The target is the putative endoribonuclease MazF from Actinomycetes.

Target sequence: MNRGEIWTVAGGVYAGKPRPAVIVQDDLFDATRSVTVAPMTSALLDAPLMRIRIAGRDGRLSGLDHDSDVMIDKLTTVRRSNVHARVGRLTAEQVVEVERAMMAFLGLAR

Starting antibody Fv, with heavy (HC) and light (LC) chains each numbered sequentially: VH: QVQLQESGPGLVKPSETLSLTCAVSGHSSVSEYRWGWIRQPPGRGLEWIGSILYGDPPITNPSLKSRATISVDTSKNQFSLKLNSVTAADTAVYYCARIRGVSRSFAYWGQGTLVTVSS VL: DIQLTQSPSFLSASVGDRVTIICRASQGINESVAWYQQKPGKAPKLLIYAADDLQSGVPSRFSGSGSGTEFTLTISSLQPEDFATYYCQQYFFTPITFGQGTKVEIK

Here is the predicted structure of the unmutated complex.
């Protein structure tokens, strides 16, 4: 499980449907019991600073079936045990877009 | 619309290798999406063989152990199955399919090809 | 491995009937279930994924429900083209597994 990978996240075997999320936590912190992710949604919103569009048919290794947005405004920390299946990964360019958006959203851009 | 077509020998001798290819067309690339193999013995249910996302190692059914290999050929827009050391129990209709990334359901299927394992 | 047991294995019904097929999992798989229709000599066709999401192009008389260990496929008014074998599939755990099938035949 590495930064930039897309995994399904679920609350457990009786919880709701697994949902895709991007691992945004740096790989240096691979021993934490929880991991910080950016959830993804197919409910698309044109909001460039809060939503990063990942095209489902862009020839990339995302593994997604539909166009989806990475939700920068919904960063969350989940237990590693709730991270189930690897869907795919972002391209290096897409990871940079997510990183820039997180910096802007969190007020870290100078 | 994606189209999938299996091809390969319909008859394979015991102990030999079953080798199938799935041709992908209709605005889809094998370097996109997840692709998989499913088989169905005559008159019986469905068995998942494995799947591959290009650039990742394939995942295969543990019941097949190391006998199954799945690979991608981007230059031909195809993905393939090899199943080593076949027996009569491997006689089945073999399907290739495109797999949804999140819901791991098989949204699009090939027509299927019967492979008979017989002397 | 997750065993999926379908009930009934065989069902005789008339056009217009409401048909319900049950799939039970050997342990909880949340809503990670798909349903397929297969006619003789044809590949399976995806009907439902994520327990209750209808695949594009599938008639609305098909519906799914359930979570945890018990799931249902319902055909609200059976049509002549619906006589087929139906399979459930789970994808919460690896390996992916299928139910044994339910054959729906004309009464």

All structures and effects on binding described here are computed predictions, not measurements.

## Trial 1

Mutating HC aspartate 56 to serine and LC alanine 50 to glycine scores far below the incumbent, the best design so far and here the starting one. In CDR-H2, HC Asp56 forms salt bridges with target Arg86 and Arg89, while LC Ala50 in CDR-L2 rests against target Lys17. The variant cannot be placed reliably, so its contacts are unknown, but losing either the charge or the methyl group could be costly.

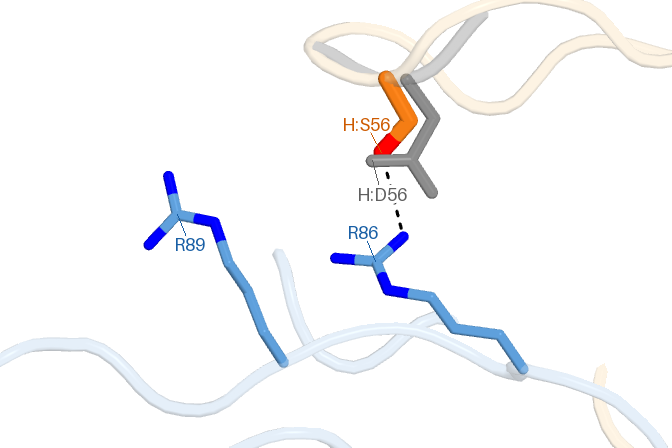
HC aspartate 56 to serine near target Arg86 and Arg89, with the old side chain gray, the new one orange and target residues blue. Here and below, any dashes link polar atoms that lie close in one sampled model; the text counts only contacts that most of the models share.

## Trial 2

HC tyrosine 33 to methionine with HC arginine 104 to leucine is predicted to weaken binding greatly. HC Tyr33, in CDR-H1, only grazes target Arg57, Leu64 and Asp65. HC Arg104, in CDR-H3, hydrogen-bonds to the backbone of target Arg86, which a leucine side chain cannot do. With no dependable model of the new complex, the cause stays open.

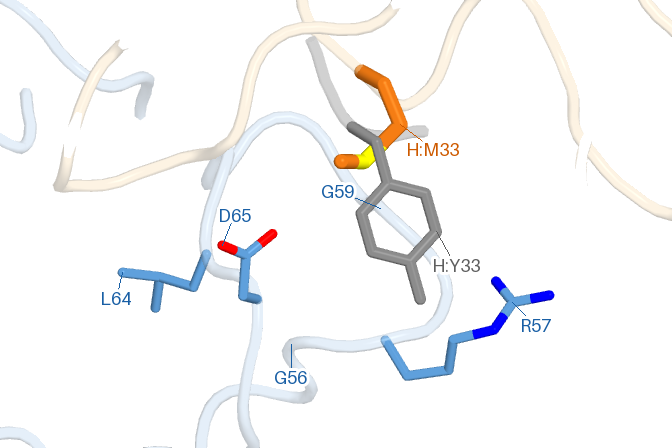
HC tyrosine 33 to methionine, with target Arg57, Leu64 and Asp65.

## Trial 3

Two CDR-H1 mutations, HC serine 31 to tyrosine and HC tyrosine 33 to isoleucine, also score far below the incumbent. HC Ser31 brushes target Gly59 and Arg60, and the variant's position is uncertain. The light original contacts explain little, although the HC Tyr33 ring may help shape its loop.

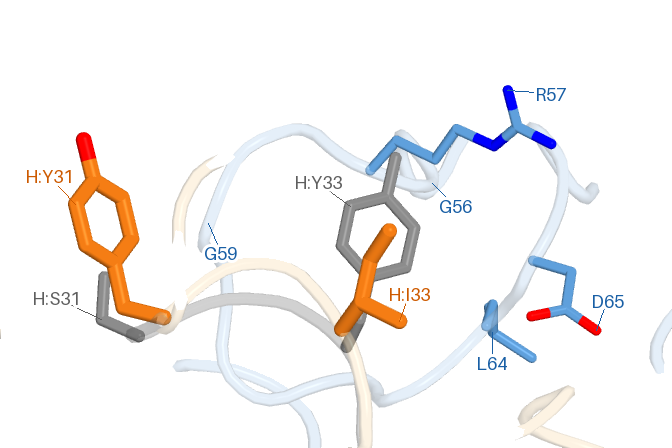
HC tyrosine 33 to isoleucine and HC serine 31 to tyrosine, with target Arg57, Gly59 and Asp65.

## Trial 4

With HC glycine 101 to lysine and LC glutamate 31 to histidine, predicted binding weakens sharply. The backbone of HC Gly101, in CDR-H3, hydrogen-bonds to target Asp65, and LC Glu31 in CDR-L1 lies against target Lys17. No clear binding arrangement emerges. Lysine might seem to suit an aspartate, but such a close backbone approach may leave little room for a side chain.

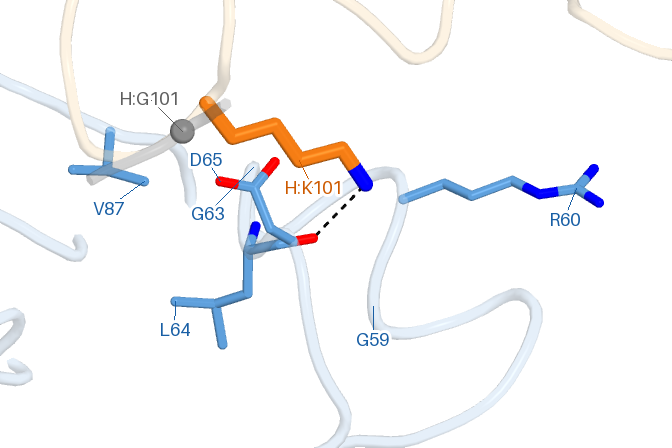
HC glycine 101 to lysine, with target Gly63, Asp65 and Val87.

## Trial 5

LC serine 32 to alanine with LC phenylalanine 92 to leucine scores above the incumbent and replaces it. Where serine scarcely reached target Pro18, LC Ala32 packs against it, plausibly because a methyl group suits the nonpolar ring. LC Leu92, in CDR-L3, keeps the contact with target His84.

Elsewhere, HC Glu32 gains a salt bridge to target Arg60, and HC Arg100 loses one to target Asp65. HC Arg104 trades its hydrogen bond for packing on target Ala85, and LC Glu31 takes over from LC Asn30 in bonding to the target Gly16 backbone. Neither mutation can be credited alone.

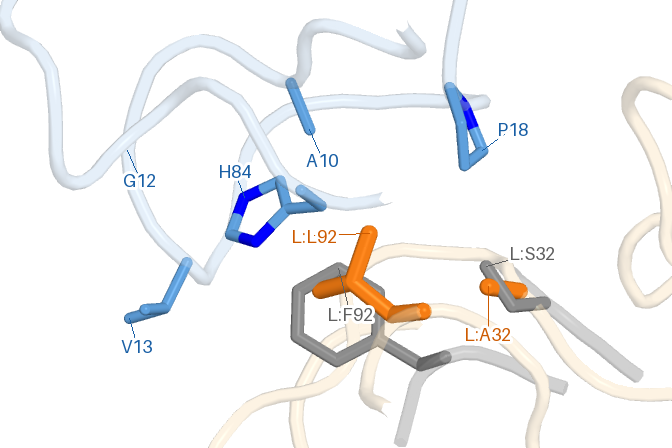
LC phenylalanine 92 to leucine and LC serine 32 to alanine, with target Pro18 and His84.

## Trial 6

Combining HC tyrosine 33 to aspartate, HC leucine 53 to aspartate, LC glutamate 31 to histidine and LC aspartate 53 to histidine scores far below the incumbent. In the incumbent, HC Tyr33 packs and hydrogen-bonds with target Arg57, and HC Leu53 covers target Gly63. LC Glu31 meets target Gly16 and Lys17, the latter also grazed by LC Asp53. The variant has no trustworthy placement, but exchanging two packing side chains for charges may be unfavorable even near arginines.

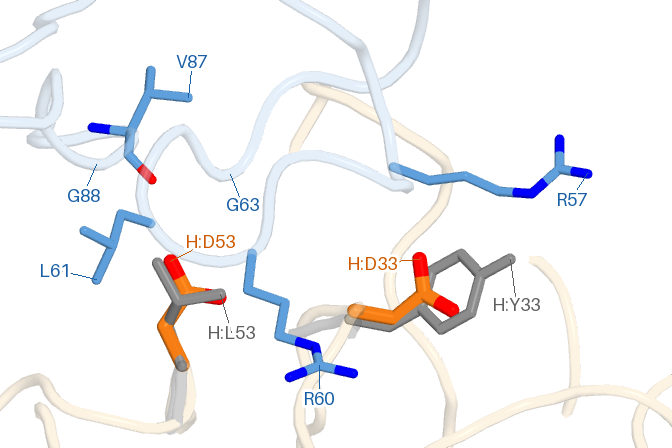
HC leucine 53 to aspartate and HC tyrosine 33 to aspartate, overlaid on the earlier design's pose, with target Arg57, Arg60 and Gly63.

## Trial 7

HC glutamate 32 to serine and LC proline 95 to leucine are together predicted to strengthen binding, and both are carried forward. HC Glu32 paired with target Arg60 but also sat near the like-charged target Asp58. Serine only skims this region, so relief of repulsion may outweigh the lost salt bridge. LC position 95 makes no lasting target contact with either residue, though it could act indirectly. LC Asn30 gains packing on target Ala10 and LC Glu31 bonds to the target Lys17 backbone, while LC Phe93 loosens from target His84.

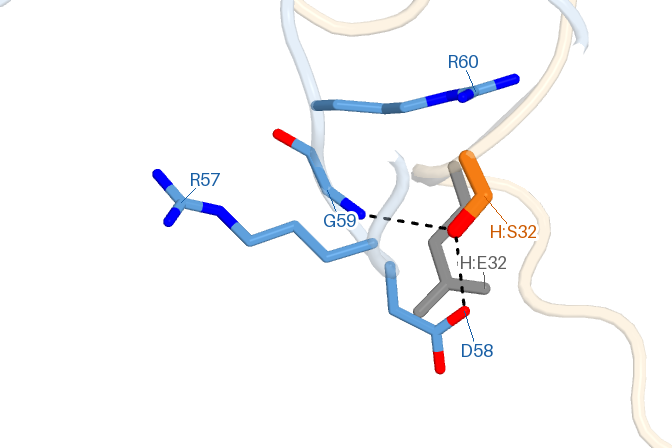
HC glutamate 32 to serine, with target Arg57, Asp58, Gly59 and Arg60.

## Trial 8

HC aspartate 56 to glycine, HC glycine 101 to serine, LC asparagine 30 to tyrosine and LC leucine 92 to methionine give a variant that scores far below the incumbent. The original residues contact target Arg86, Asp65, Ala10 and Gly16, and His84, respectively. The new complex is too uncertain to read, although HC positions 56 and 101 have both featured in earlier large losses.

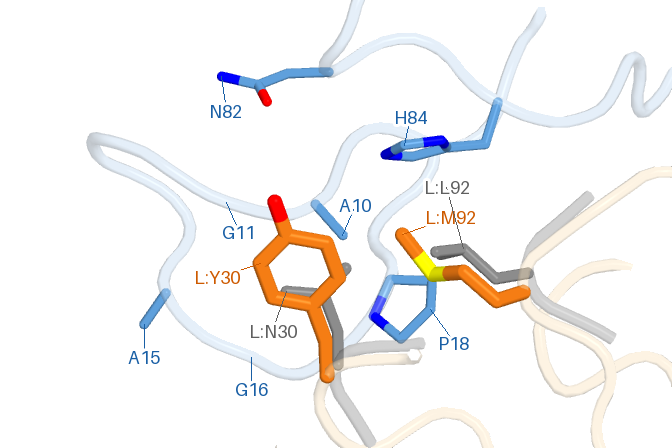
LC asparagine 30 to tyrosine and LC leucine 92 to methionine, with target Ala10, Gly16 and His84.

## Trial 9

LC asparagine 30 to valine with LC phenylalanine 93 to asparagine scores about level with the incumbent, which stays. LC Val30 packs on target Ala10 and Gly16 as asparagine did, suggesting that the amide is dispensable. LC Asn93, like phenylalanine, only brushes target His84 and Ala85. LC Glu31 loses its bond to the target Lys17 backbone.

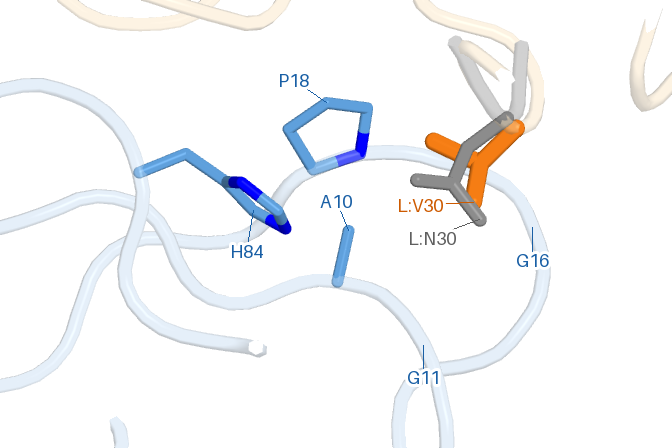
LC asparagine 30 to valine, with target Ala10 and Gly16.

## Trial 10

Together, HC serine 29 to isoleucine, LC glutamate 31 to methionine, LC glutamine 55 to glutamate and LC phenylalanine 93 to asparagine score above the incumbent, and all are kept. LC Met31 lacks glutamate's bond to the target Lys17 backbone, but retains the backbone bond to target Gly16 and packs on both residues. A negative charge therefore seems unnecessary here.

LC Asn93 now hydrogen-bonds to target His84, which it did not do in trial 9. HC position 29 and LC position 55 remain without stable target contacts, yet CDR-H1 fits more closely: HC Val30 meets target Arg60, and HC Ser32 meets target Arg60 and Gly63. The gain cannot be assigned to one mutation.

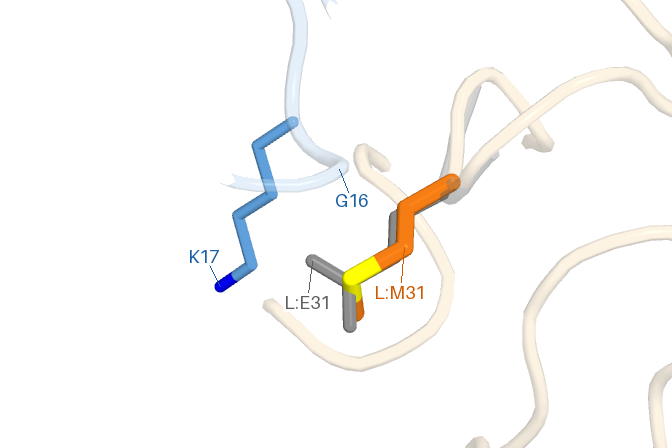
LC glutamate 31 to methionine, with target Gly16 and Lys17.

## Trial 11

HC valine 30 to aspartate with HC glycine 101 to phenylalanine is predicted to weaken binding substantially. HC Asp30 turns packing on target Arg60 into a salt bridge. HC Phe101 presses on target Gly63, Leu64 and Val87, but the backbone bond to target Asp65 disappears. HC Ser32 loses its hold on target Gly63 and Leu64, and HC Arg34 its bond to the target Val87 backbone. The ring probably crowds these neighbors out, and the new contacts do not compensate.

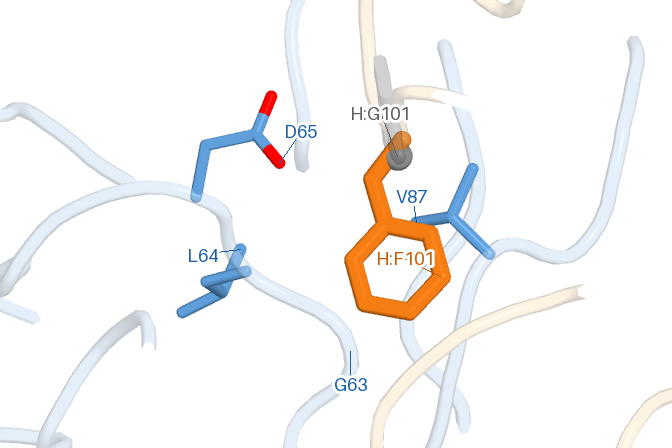
HC glycine 101 to phenylalanine, with target Gly63, Leu64, Asp65 and Val87.

## Trial 12

The pair HC glycine 55 to leucine and LC aspartate 53 to tryptophan scores far below the incumbent. HC Leu55 packs on target Leu61, which glycine hardly touched. LC Trp53 lies against target Lys17, replacing a salt bridge. The lysine may need a charged partner more than a bulky one, or CDR-H2 may need glycine's flexibility.

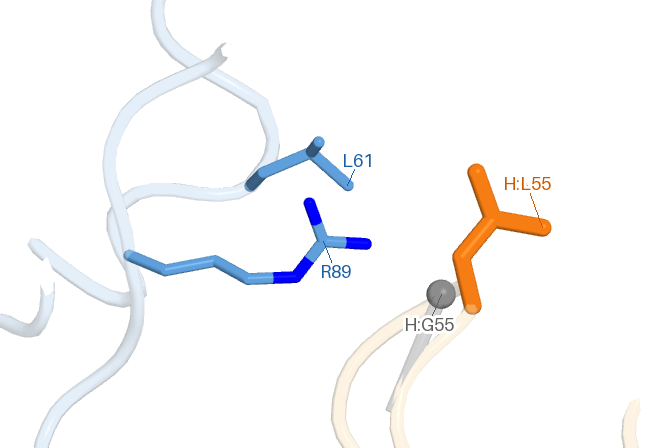
HC glycine 55 to leucine, with target Leu61 and Arg89.

## Trial 13

After HC aspartate 56 to glutamate and HC glycine 101 to methionine, predicted binding is much weaker. The longer HC Glu56 pairs with target Arg86 but no longer with Arg89. HC Met101 packs on target Gly63 and Val87 and forfeits the bond to Asp65. HC Arg34 loses its bond to target Val87, and HC Leu53 its packing on target Gly63, again suggesting crowding.

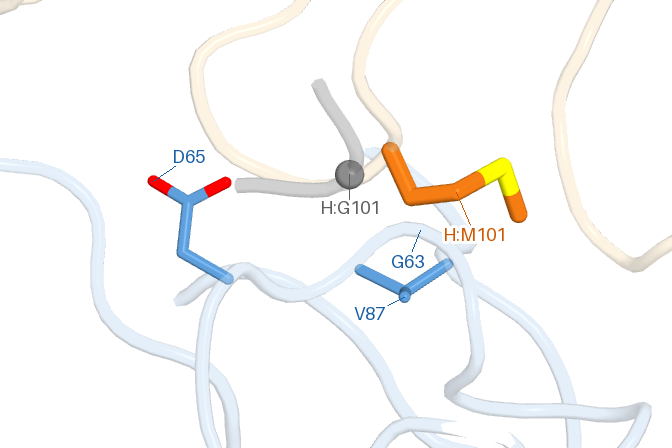
HC glycine 101 to methionine, with target Gly63, Asp65 and Val87.

## Trial 14

HC serine 32 to threonine, HC arginine 104 to lysine, LC aspartate 52 to glutamate and LC asparagine 93 to aspartate jointly score below the incumbent. HC Thr32 preserves serine's contacts, and LC Glu52 keeps the salt bridge to target Lys17 while adding packing. HC Lys104 swaps packing on target Ala85 for a bond to the Arg86 backbone. LC Asp93 loses the hydrogen bond to target His84, and HC Val30 slips from target Arg60. These losses may explain why such conservative changes cost something.

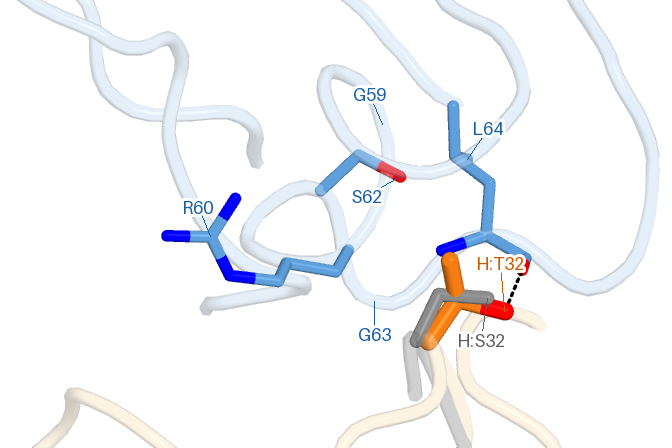
HC serine 32 to threonine, with target Arg60, Gly63 and Leu64.

## Trial 15

HC aspartate 56 to glycine with HC arginine 104 to leucine scores far below the incumbent. The salt bridges to target Arg86 and Arg89 vanish, and HC Leu104 only grazes target Ala85. HC Val30 and Ser32 stop packing on target Arg60, and the serine's hydrogen bonding shifts from the target Leu64 backbone to that of Arg60 and Leu61. Losing the acidic anchor plausibly lets the heavy chain slide.

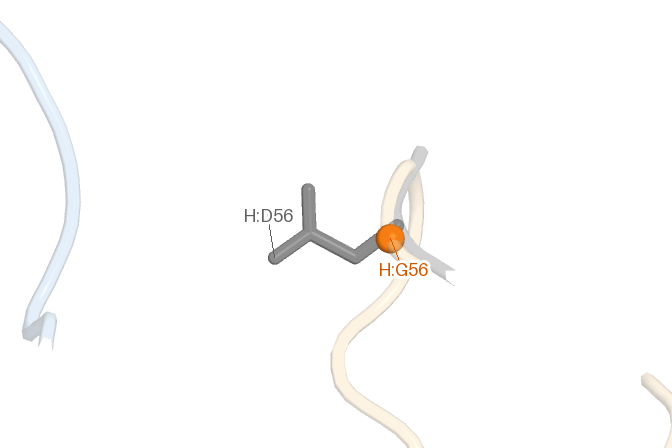
HC aspartate 56 to glycine, with the old binder overlaid on the new pose and no target residue near enough to draw.

## The final design

The best design comes from trial 10 and carries the mutations of trials 5, 7 and 10. It scores far above the starting design, and its interface is predicted with confidence.

Final sequences: VH: QVQLQESGPGLVKPSETLSLTCAVSGHSIVSSYRWGWIRQPPGRGLEWIGSILYGDPPITNPSLKSRATISVDTSKNQFSLKLNSVTAADTAVYYCARIRGVSRSFAYWGQGTLVTVSS VL: DIQLTQSPSFLSASVGDRVTIICRASQGINMAVAWYQQKPGKAPKLLIYAADDLESGVPSRFSGSGSGTEFTLTISSLQPEDFATYYCQQYLNTLITFGQGTKVEIK

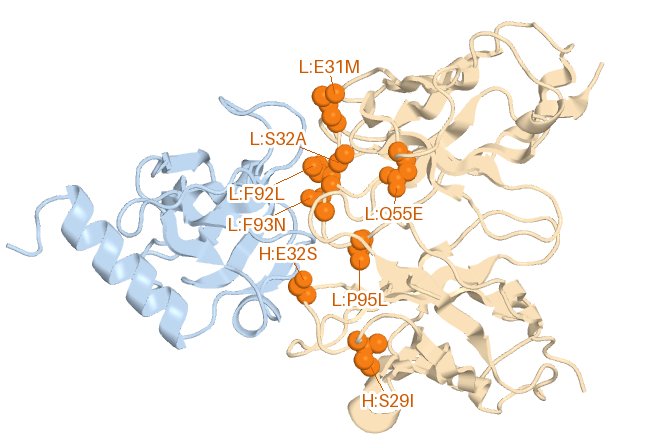
The final complex, with the target pale blue, the binder pale orange and side chains that differ from the start as orange spheres.

## What the target wants

The predictions favor acidic partners for the target's basic patches: HC Asp56 for Arg86 and Arg89, and LC Asp52 and Asp53 for Lys17. They also favor close backbone hydrogen bonding, from HC Gly101 to target Asp65, HC Arg34 to the target Arg86 and Val87 backbone, and a small, neutral HC Ser32 to the target Leu64 backbone.

Nonpolar packing surrounds these bonds. LC Met31, Ala32 and Ala50 cover target Gly16 to Pro18, while HC Val30, Leu53 and Val102 meet target Arg60, Gly63 and Pro20. Target His84 is served by LC Leu92 and the neutral amide of LC Asn93.

The predictions disfavor adding a side chain at HC Gly101, replacing HC Asp56, Tyr33 or Arg104, and placing an acid near target Asp58. Because every trial combines mutations, these preferences are inferences. New packing or a new salt bridge appears to be poor compensation for displacing backbone hydrogen bonds.